User: The target is an Hpt domain-containing protein from Gracilimonas.

Target sequence: MGKIDLSYLENMSGGDNAMIVEMIELFLQETPLHLDNLKEADQNSQWNKVASEAHKIKPIMLYVGLSELNLVCKKIEDNAKGDQDPELSNELIKQLEAGYKDVSGDLETKIEELR

Starting nanobody, numbered sequentially along the chain: QVQLVETGGGLVQAGGSLRLSCAASGNISGIYSMGWFRQAPGKQRELVAAIIMFGSEVYADSVKGRFTISRDNTKGSVYLQMNSLKPEDTAVYYCAASLLERTGRLYTYWGRGTQVTVSS

Co-folded model of the target and the binder:
């Protein structure tokens, strides 16, 4: 999985911890909803929606420095636009979901440190 | 390449309103977030408002309830409606846009800034 890196949010907020916390909370609140949309699209073989949802999630991973999860999103999107291999898509989405869950715990700990 | 041009700054009395506009040009199709920053003399640049993560709006505490950000995705434009202005809002206001490079890195483009001066 990836290590979190808050330098982007720190630069964006000017080092304001309250604002960094708000941005992390938005990430934690919104990402699961889009992951659910991605999983549903995958289960229904809606490849255009798989591509569009992965495309939306992909840059969001970089807000907290998750370059490996960003790459997983790119692979999901590329498969959906290309070979449309359902076994690969399902496996990549499982990787993304597992990586998000691992990171979400780390981010919740970070919020406590910044408060 | 993205270029950002701010307009709408100026001098206004406390309690007044201004509307800032930011026009983006160039490869605007890659912009996934836009926002407004400000810098007062002797202070660090701070985020004022942005449209980020899945279209969510973020505001600095000092401007919540007074400022409203909006975006026209078809034009690559972002706007900041500033109401109930205070002398503390005096600053150079910068438009910023973030794009995802092919390398997977976030890159931020900045405008040249527009001066907002709020007199008491």
């Amino acid at each position: 999985m990836g290590k979190i890196d808050l330098s982007y949010l720190e630069n964006m907020s000017g080092g304001d911890n309250a604002m960094i916390v708000e941005m992390i909370e938005l990430f934690l609140q919104e990402t699961p909803l889009h992951l659910d949309n991605l999983k549903e699209a995958d289960q229904n073989s809606q490849w255009n929606k798989v591509a569009s949802e992965a495309h939306k999630i992909k840059p969001i991973m970089l807000y907290v420095g998750l370059s490996e999860l960003n790459l997983v999103c790119k692979k999901i999107e590329d498969n959906a636009k290309g070979d449309q291999d359902p076994e690969l898509s399902n496996e990549l989405i499982k990787q993304l979901e597992a990586g998000y869950k691992d990171v979400s715990g780390d981010l919740e700990t970070k919020i406590e440190e910044l408060r | 390449q993205v270029q950002l041009v701010e307009t709408g700054g100026g001098l206004v009395q406390a309690g007044g309103s201004l509307r800032l506009s930011c026009a983006a040009s160039g490869n605007i199709s890659g912009i996934y977030s836009m926002g407004w920053f400000r810098q007062a003399p002797g202070k660090q640049r701070e985020l004022v408002a942005a449209i980020i993560m899945f279209g969510s709006e973020v505001y600095a505490d000092s401007v919540k309830g007074r400022f409203t950000i909006s975006r026209d995705n078809t034009k690559g434009s972002v706007y900041l409606q500033m109401n109930s202005l205070k002398p503390e809002d005096t600053a150079v206001y910068y438009c910023a846009a973030s794009l995802l490079e092919r390398t997977g890195r976030l890159y931020t483009y900045w405008g040249r800034g527009t001066q907002v001066t709020v007199s008491s």

Expert: Every structure and binding effect described here is predicted, not measured.

User: Is G104K, in the binder's CDR3, predicted to be good or bad for binding?

Expert: Very bad, so the starting design remains the template, the best design so far. G104 only grazes target L62 and N70, and the lysine variant cannot be placed reliably on the target. The loop may need glycine's small size or flexibility.

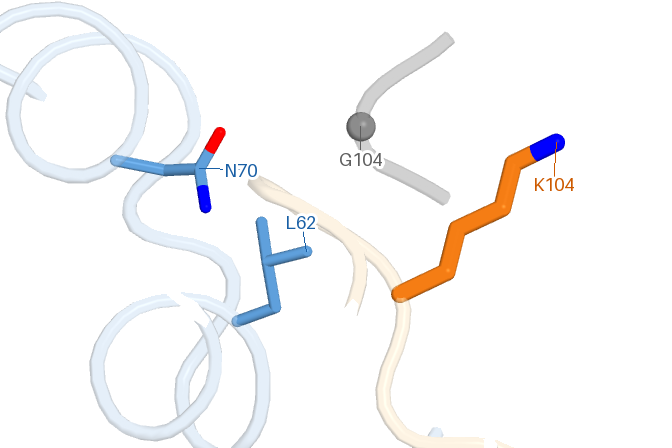
G104K overlaid on the earlier pose, with the old residue gray, the new one orange, and target L62 and N70 blue. Throughout, dashed lines are the polar contacts of just the one model drawn; the text follows the consensus of the predictions, so the two can differ.

User: Is predicted binding lost with F54M in CDR2?

Expert: Yes, it declines, and the swap is dropped. The F54 ring lies against target E30, T31, H34, K56, I57 and I60, while methionine reaches only H34, K56 and I60. Elsewhere, hydrogen bonds rearrange and binder M53 loses target M23. A broad ring probably fills this site better than a slender chain.

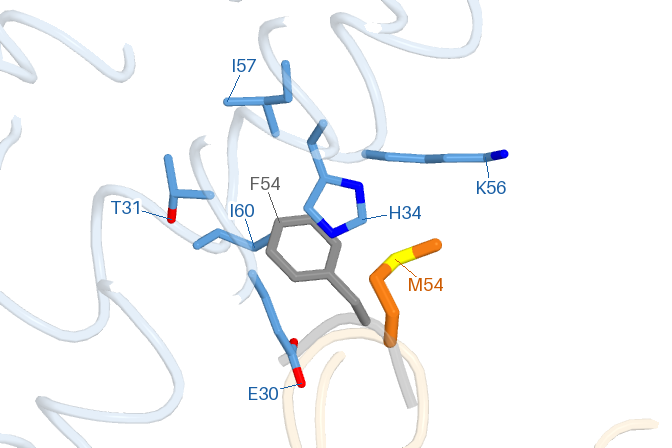
F54M among target E30, T31, H34, K56, I57 and I60.

User: Would L106I in CDR3 be a predicted gain or loss for binding?

Expert: A large loss, so this template keeps leucine. L106 rests on target Y8, L62 and Y63, whereas the variant has no dependable bound structure. Isoleucine branches closer to the backbone, which might not suit the loop as it stands.

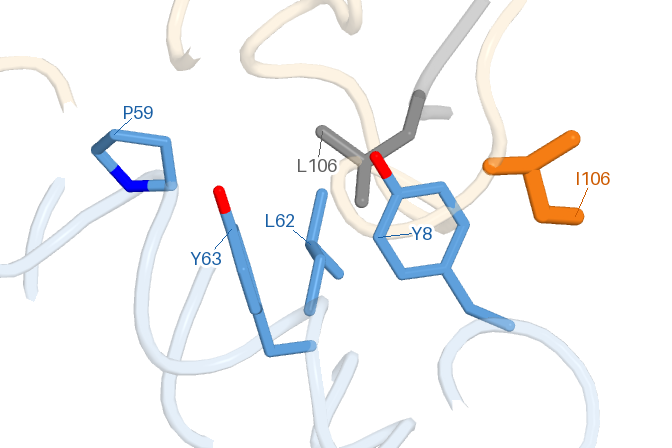
L106I overlaid on the earlier pose, near target Y8, P59, L62 and Y63.

User: Is L100E, also in CDR3, an upgrade over the template?

Expert: Yes, a large predicted upgrade, and it becomes the template. Leucine offers only nonpolar contact with target K58 and L62. Glutamate keeps L62, adds P59, forms a salt bridge with K58 and hydrogen-bonds to N70. Meanwhile, the hydrogen bond to target Y63 passes from binder S33 to the M53 backbone. The benefit likely comes from giving the target's lysine and asparagine a complementary partner.

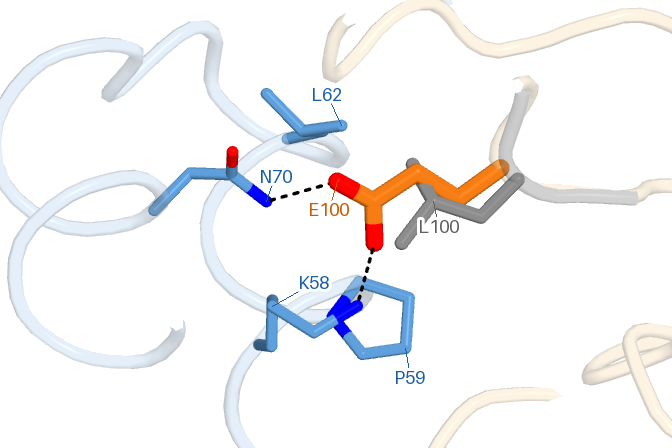
L100E beside target K58, P59, L62 and N70.

User: Good or bad for modelled binding: G104T?

Expert: Bad, so glycine stays. Its faint contact with target L62 and N70 gives way to an equally faint one between threonine and Y8. Some packing shifts, and binder M53 loses its backbone hydrogen bond to target Y63. Together with the lysine result, this suggests that a side chain here disturbs the loop.

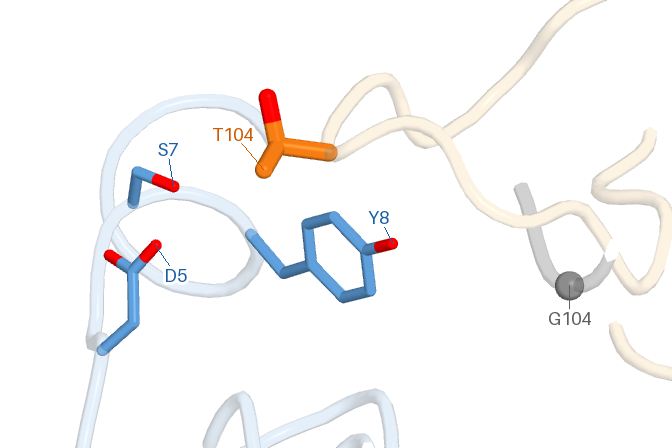
G104T near target D5, S7 and Y8, with the old binder overlaid on the new pose.

User: Is binding expected to be lost with F54R?

Expert: Yes, it declines sharply, and F54 stays. No trustworthy complex emerges with arginine. Although target E30 offers an opposite charge, the ring also covers target I57 and I60, where burying a charge is probably costly.

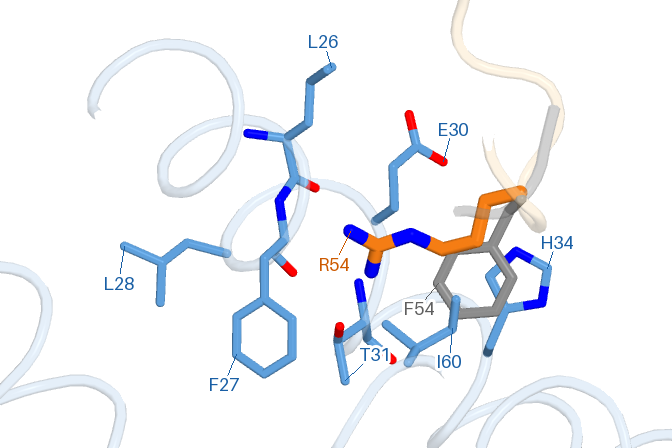
F54R overlaid on the earlier pose, near target E30, T31, H34 and I60.

User: Would Y32W in CDR1 be a gain or a loss?

Expert: Neither one in the prediction, so the template is unchanged. Both rings sit against target P59 and Y63. Tyrosine's hydrogen bond to target Y8 is replaced by packing from tryptophan and binder S98, apparently an even trade.

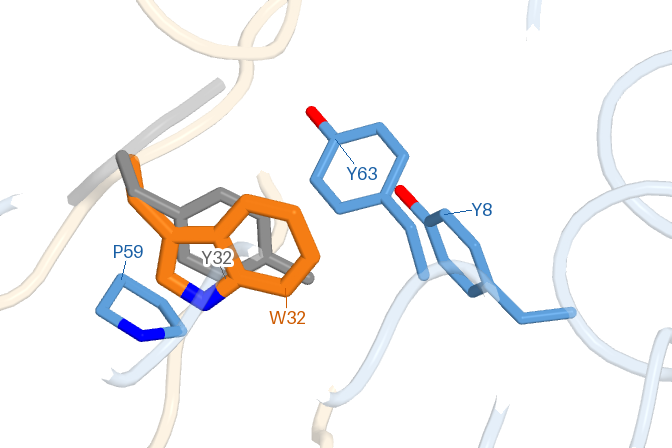
Y32W beside target Y8, P59 and Y63.

User: Is M53A in CDR2 a predicted upgrade?

Expert: No, it's a steep downgrade and is discarded. M53 spans a hydrophobic patch of target M23, L26, F27, I60 and Y63. Alanine keeps the backbone hydrogen bond to Y63 but reaches only I60 and Y63, and binder I52 loses target M12. Methionine's long nonpolar side chain seems to be what matters.

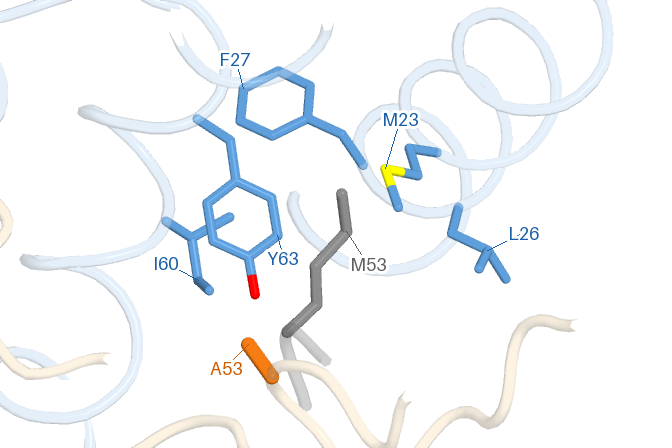
M53A among target M23, L26, F27, I60 and Y63.

User: Is V58H in CDR2 good or bad for computed binding?

Expert: Very bad, so valine stays. V58 skims target M19, E22, M23 and L26. Histidine leans on E22 and hydrogen-bonds to it, but binder Y32, I52 and S56 lose their packing on target Y63, M12 and L26, respectively. The new contacts, here and elsewhere, apparently cannot repay that disruption.

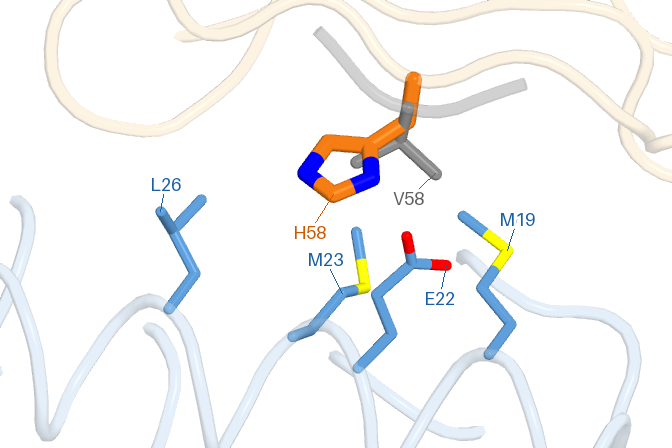
V58H near target M19, E22, M23 and L26.

User: Is binding lost with Y59F in CDR2?

Expert: No, it's predicted to be preserved, and the template stands. Either ring only brushes target M19, so the hydroxyl looks dispensable. Binder M53 loses its backbone hydrogen bond to target Y63 without evident cost, so that bond alone is unlikely to explain the G104T result.

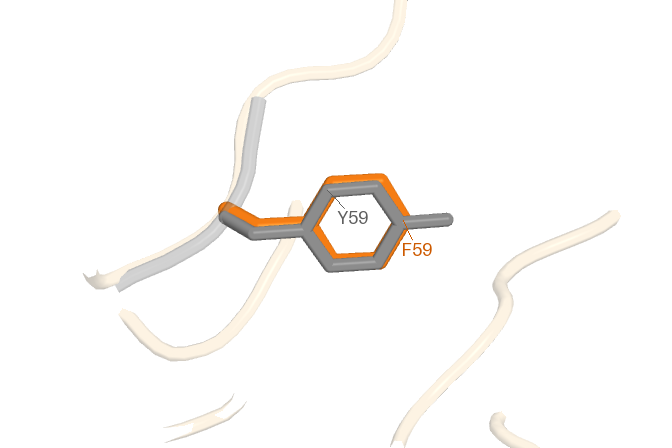
Y59F, with no target residue close enough to draw.

User: Would I52T in CDR2 be an expected gain or loss?

Expert: A large loss, and it is not kept. I52 nestles against target M12, M23 and Y63, while the threonine variant finds no convincing placement. A smaller, polar side chain is probably a poor match for that greasy surface.

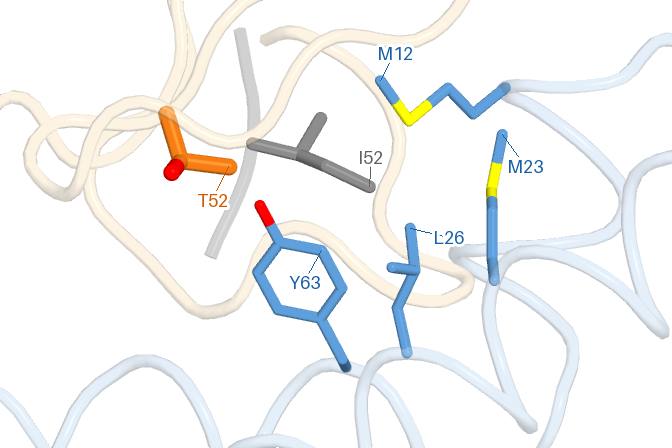
I52T overlaid on the earlier pose, near target M12, M23, L26 and Y63.

User: With E100 now in the binder, is L106I an upgrade over the template?

Expert: Yes, it's a predicted upgrade and is carried forward. Both isomers contact target Y8 and L62, so the contacts don't explain the gain. The same swap fares very badly in the starting design, and the templates differ only by L100E. Perhaps glutamate anchors CDR3 in a way that accommodates isoleucine.

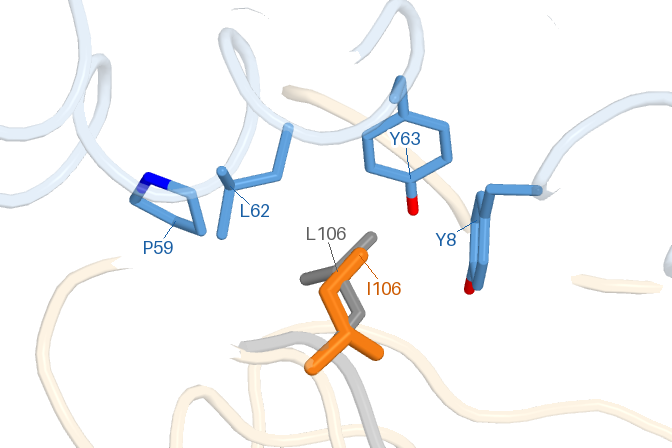
L106I beside target Y8, P59, L62 and Y63.

User: Good or bad for predicted binding: R105K in CDR3?

Expert: Neither good nor bad, so arginine stays. Both side chains are positive and make only glancing contact with target L62, so the target probably sees little difference.

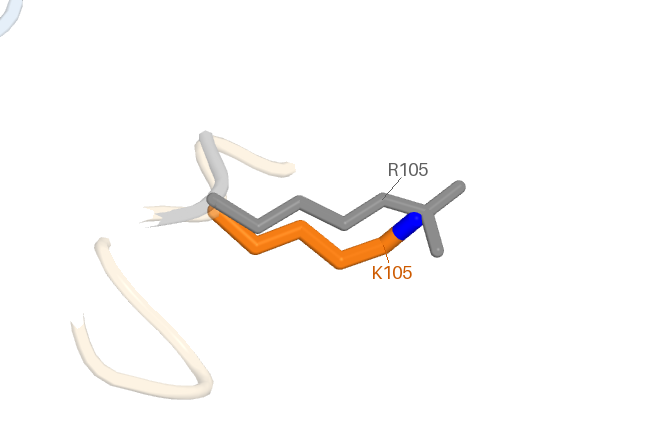
R105K, with no target residue near enough to show.

User: Is modelled binding lost with E100K?

Expert: Yes, it falls steeply, and the template keeps glutamate. E100 pairs with target K58, hydrogen-bonds to N70 and lies against L62. The lysine variant yields no reliable complex, plausibly because attraction to K58 turns into repulsion.

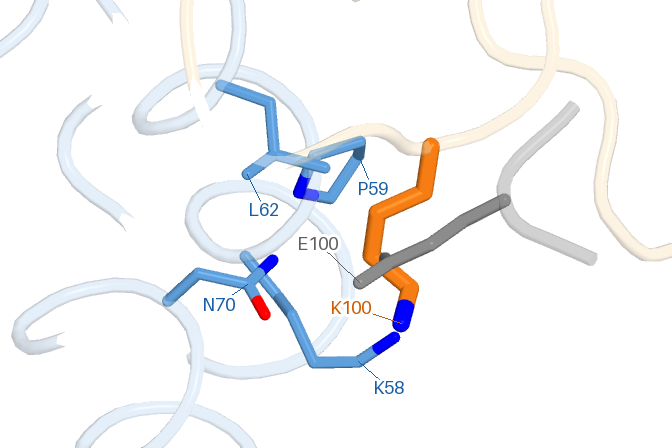
E100K overlaid on the earlier pose, near target K58, P59, L62 and N70.

User: Would Y59L be a gain or a loss?

Expert: Neither one is predicted, and tyrosine stays. Leucine, like tyrosine, hardly reaches target M19. Both the hydroxyl and the ring can go, which suggests this position contributes little to the interface.

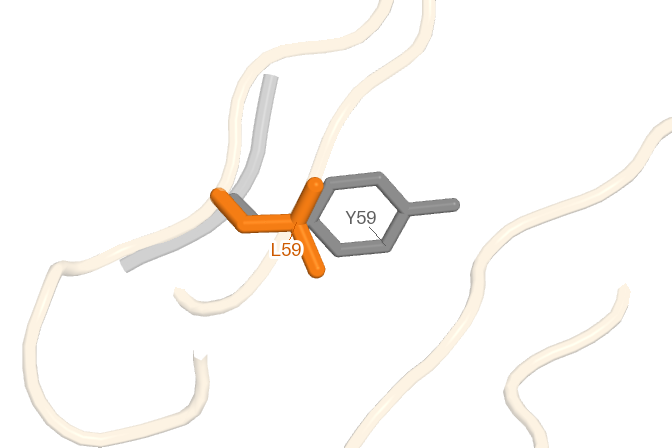
Y59L, with no target residue within drawing range.

User: Is F54M an upgrade on the current template?

Expert: No, it's again a predicted downgrade and is set aside. In this trial methionine keeps target H34, K56, I57 and I60 but gives up E30. Binder M53 again loses target M23, and binder T103 loses target K74. The preference for the ring appears to survive the CDR3 changes.

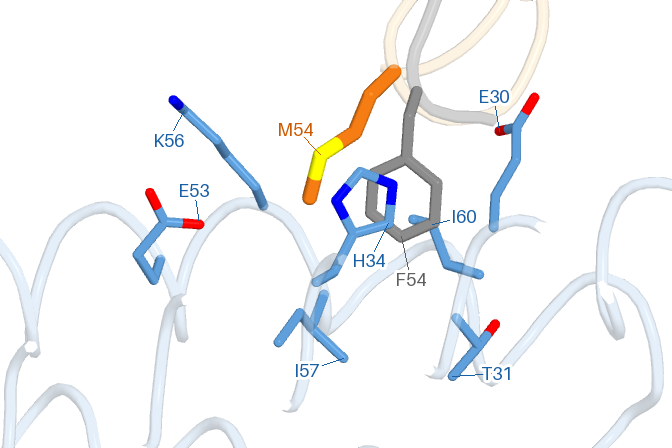
F54M among target E30, H34, K56, I57 and I60.

User: Is Y32H expected to be good or bad for binding?

Expert: Good, and it joins the template. Histidine keeps tyrosine's contacts with target P59 and Y63 and adds a hydrogen bond to Y63. Target Y8 gains a hydrogen bond from binder S33 and packing from S98, although binder K64 loses its salt bridge to target E22. Since the bulkier tryptophan brings no gain, a compact polar ring may be the advantage.

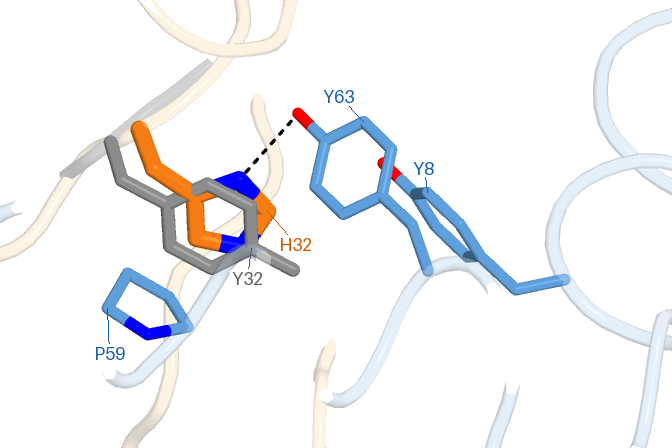
Y32H beside target Y8, P59 and Y63.

User: Is predicted binding lost with S56Y in CDR2?

Expert: Yes, it declines, so serine stays. Tyrosine keeps serine's contact with target L26 and adds packing and a hydrogen bond with E30. However, binder F54 loses target K56 and I57, which suggests that the added bulk nudges it out of place.

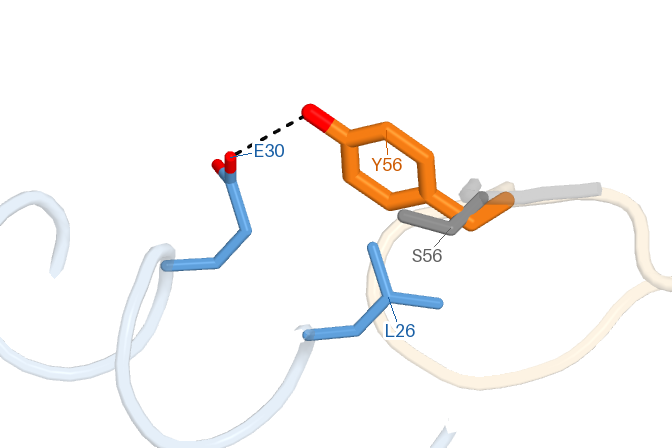
S56Y beside target L26 and E30.

User: Which design is best overall?

Expert: The one carrying Y32H, L100E and L106I. It has a confidently modelled interface and is predicted to bind far better than the start.

Final sequence: QVQLVETGGGLVQAGGSLRLSCAASGNISGIHSMGWFRQAPGKQRELVAAIIMFGSEVYADSVKGRFTISRDNTKGSVYLQMNSLKPEDTAVYYCAASLEERTGRIYTYWGRGTQVTVSS

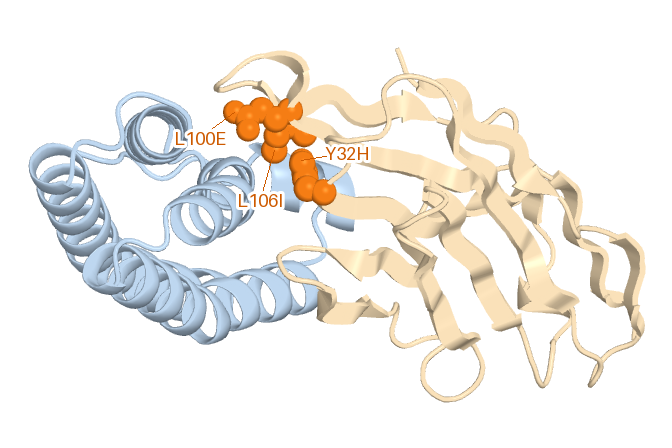
The final complex, with the target pale blue, the binder pale orange and the side chains that differ from the start as orange spheres.

User: What does this target want from a binder?

Expert: The predictions favor a hydrophobic CDR2 against the target's helices: I52 on target M12, M23 and Y63, the long M53 across target M23, L26, F27 and Y63, and the aromatic F54 by target H34, I57 and I60. In CDR3 they favor a negative charge at 100, facing target K58 and N70, and glycine at 104. Isoleucine at 106, on target Y8 and L62, is preferred only once E100 is present. In CDR1, histidine at 32 suits target P59 and Y63. Binder positions 59 and 105 tolerate the swaps tried.

The predictions argue against shrinking the hydrophobic CDR2 residues or making them polar, and against a positive charge at binder position 100. They also disfavor bulky rings at binder positions 56 and 58, where a new hydrogen bond comes with lost packing elsewhere.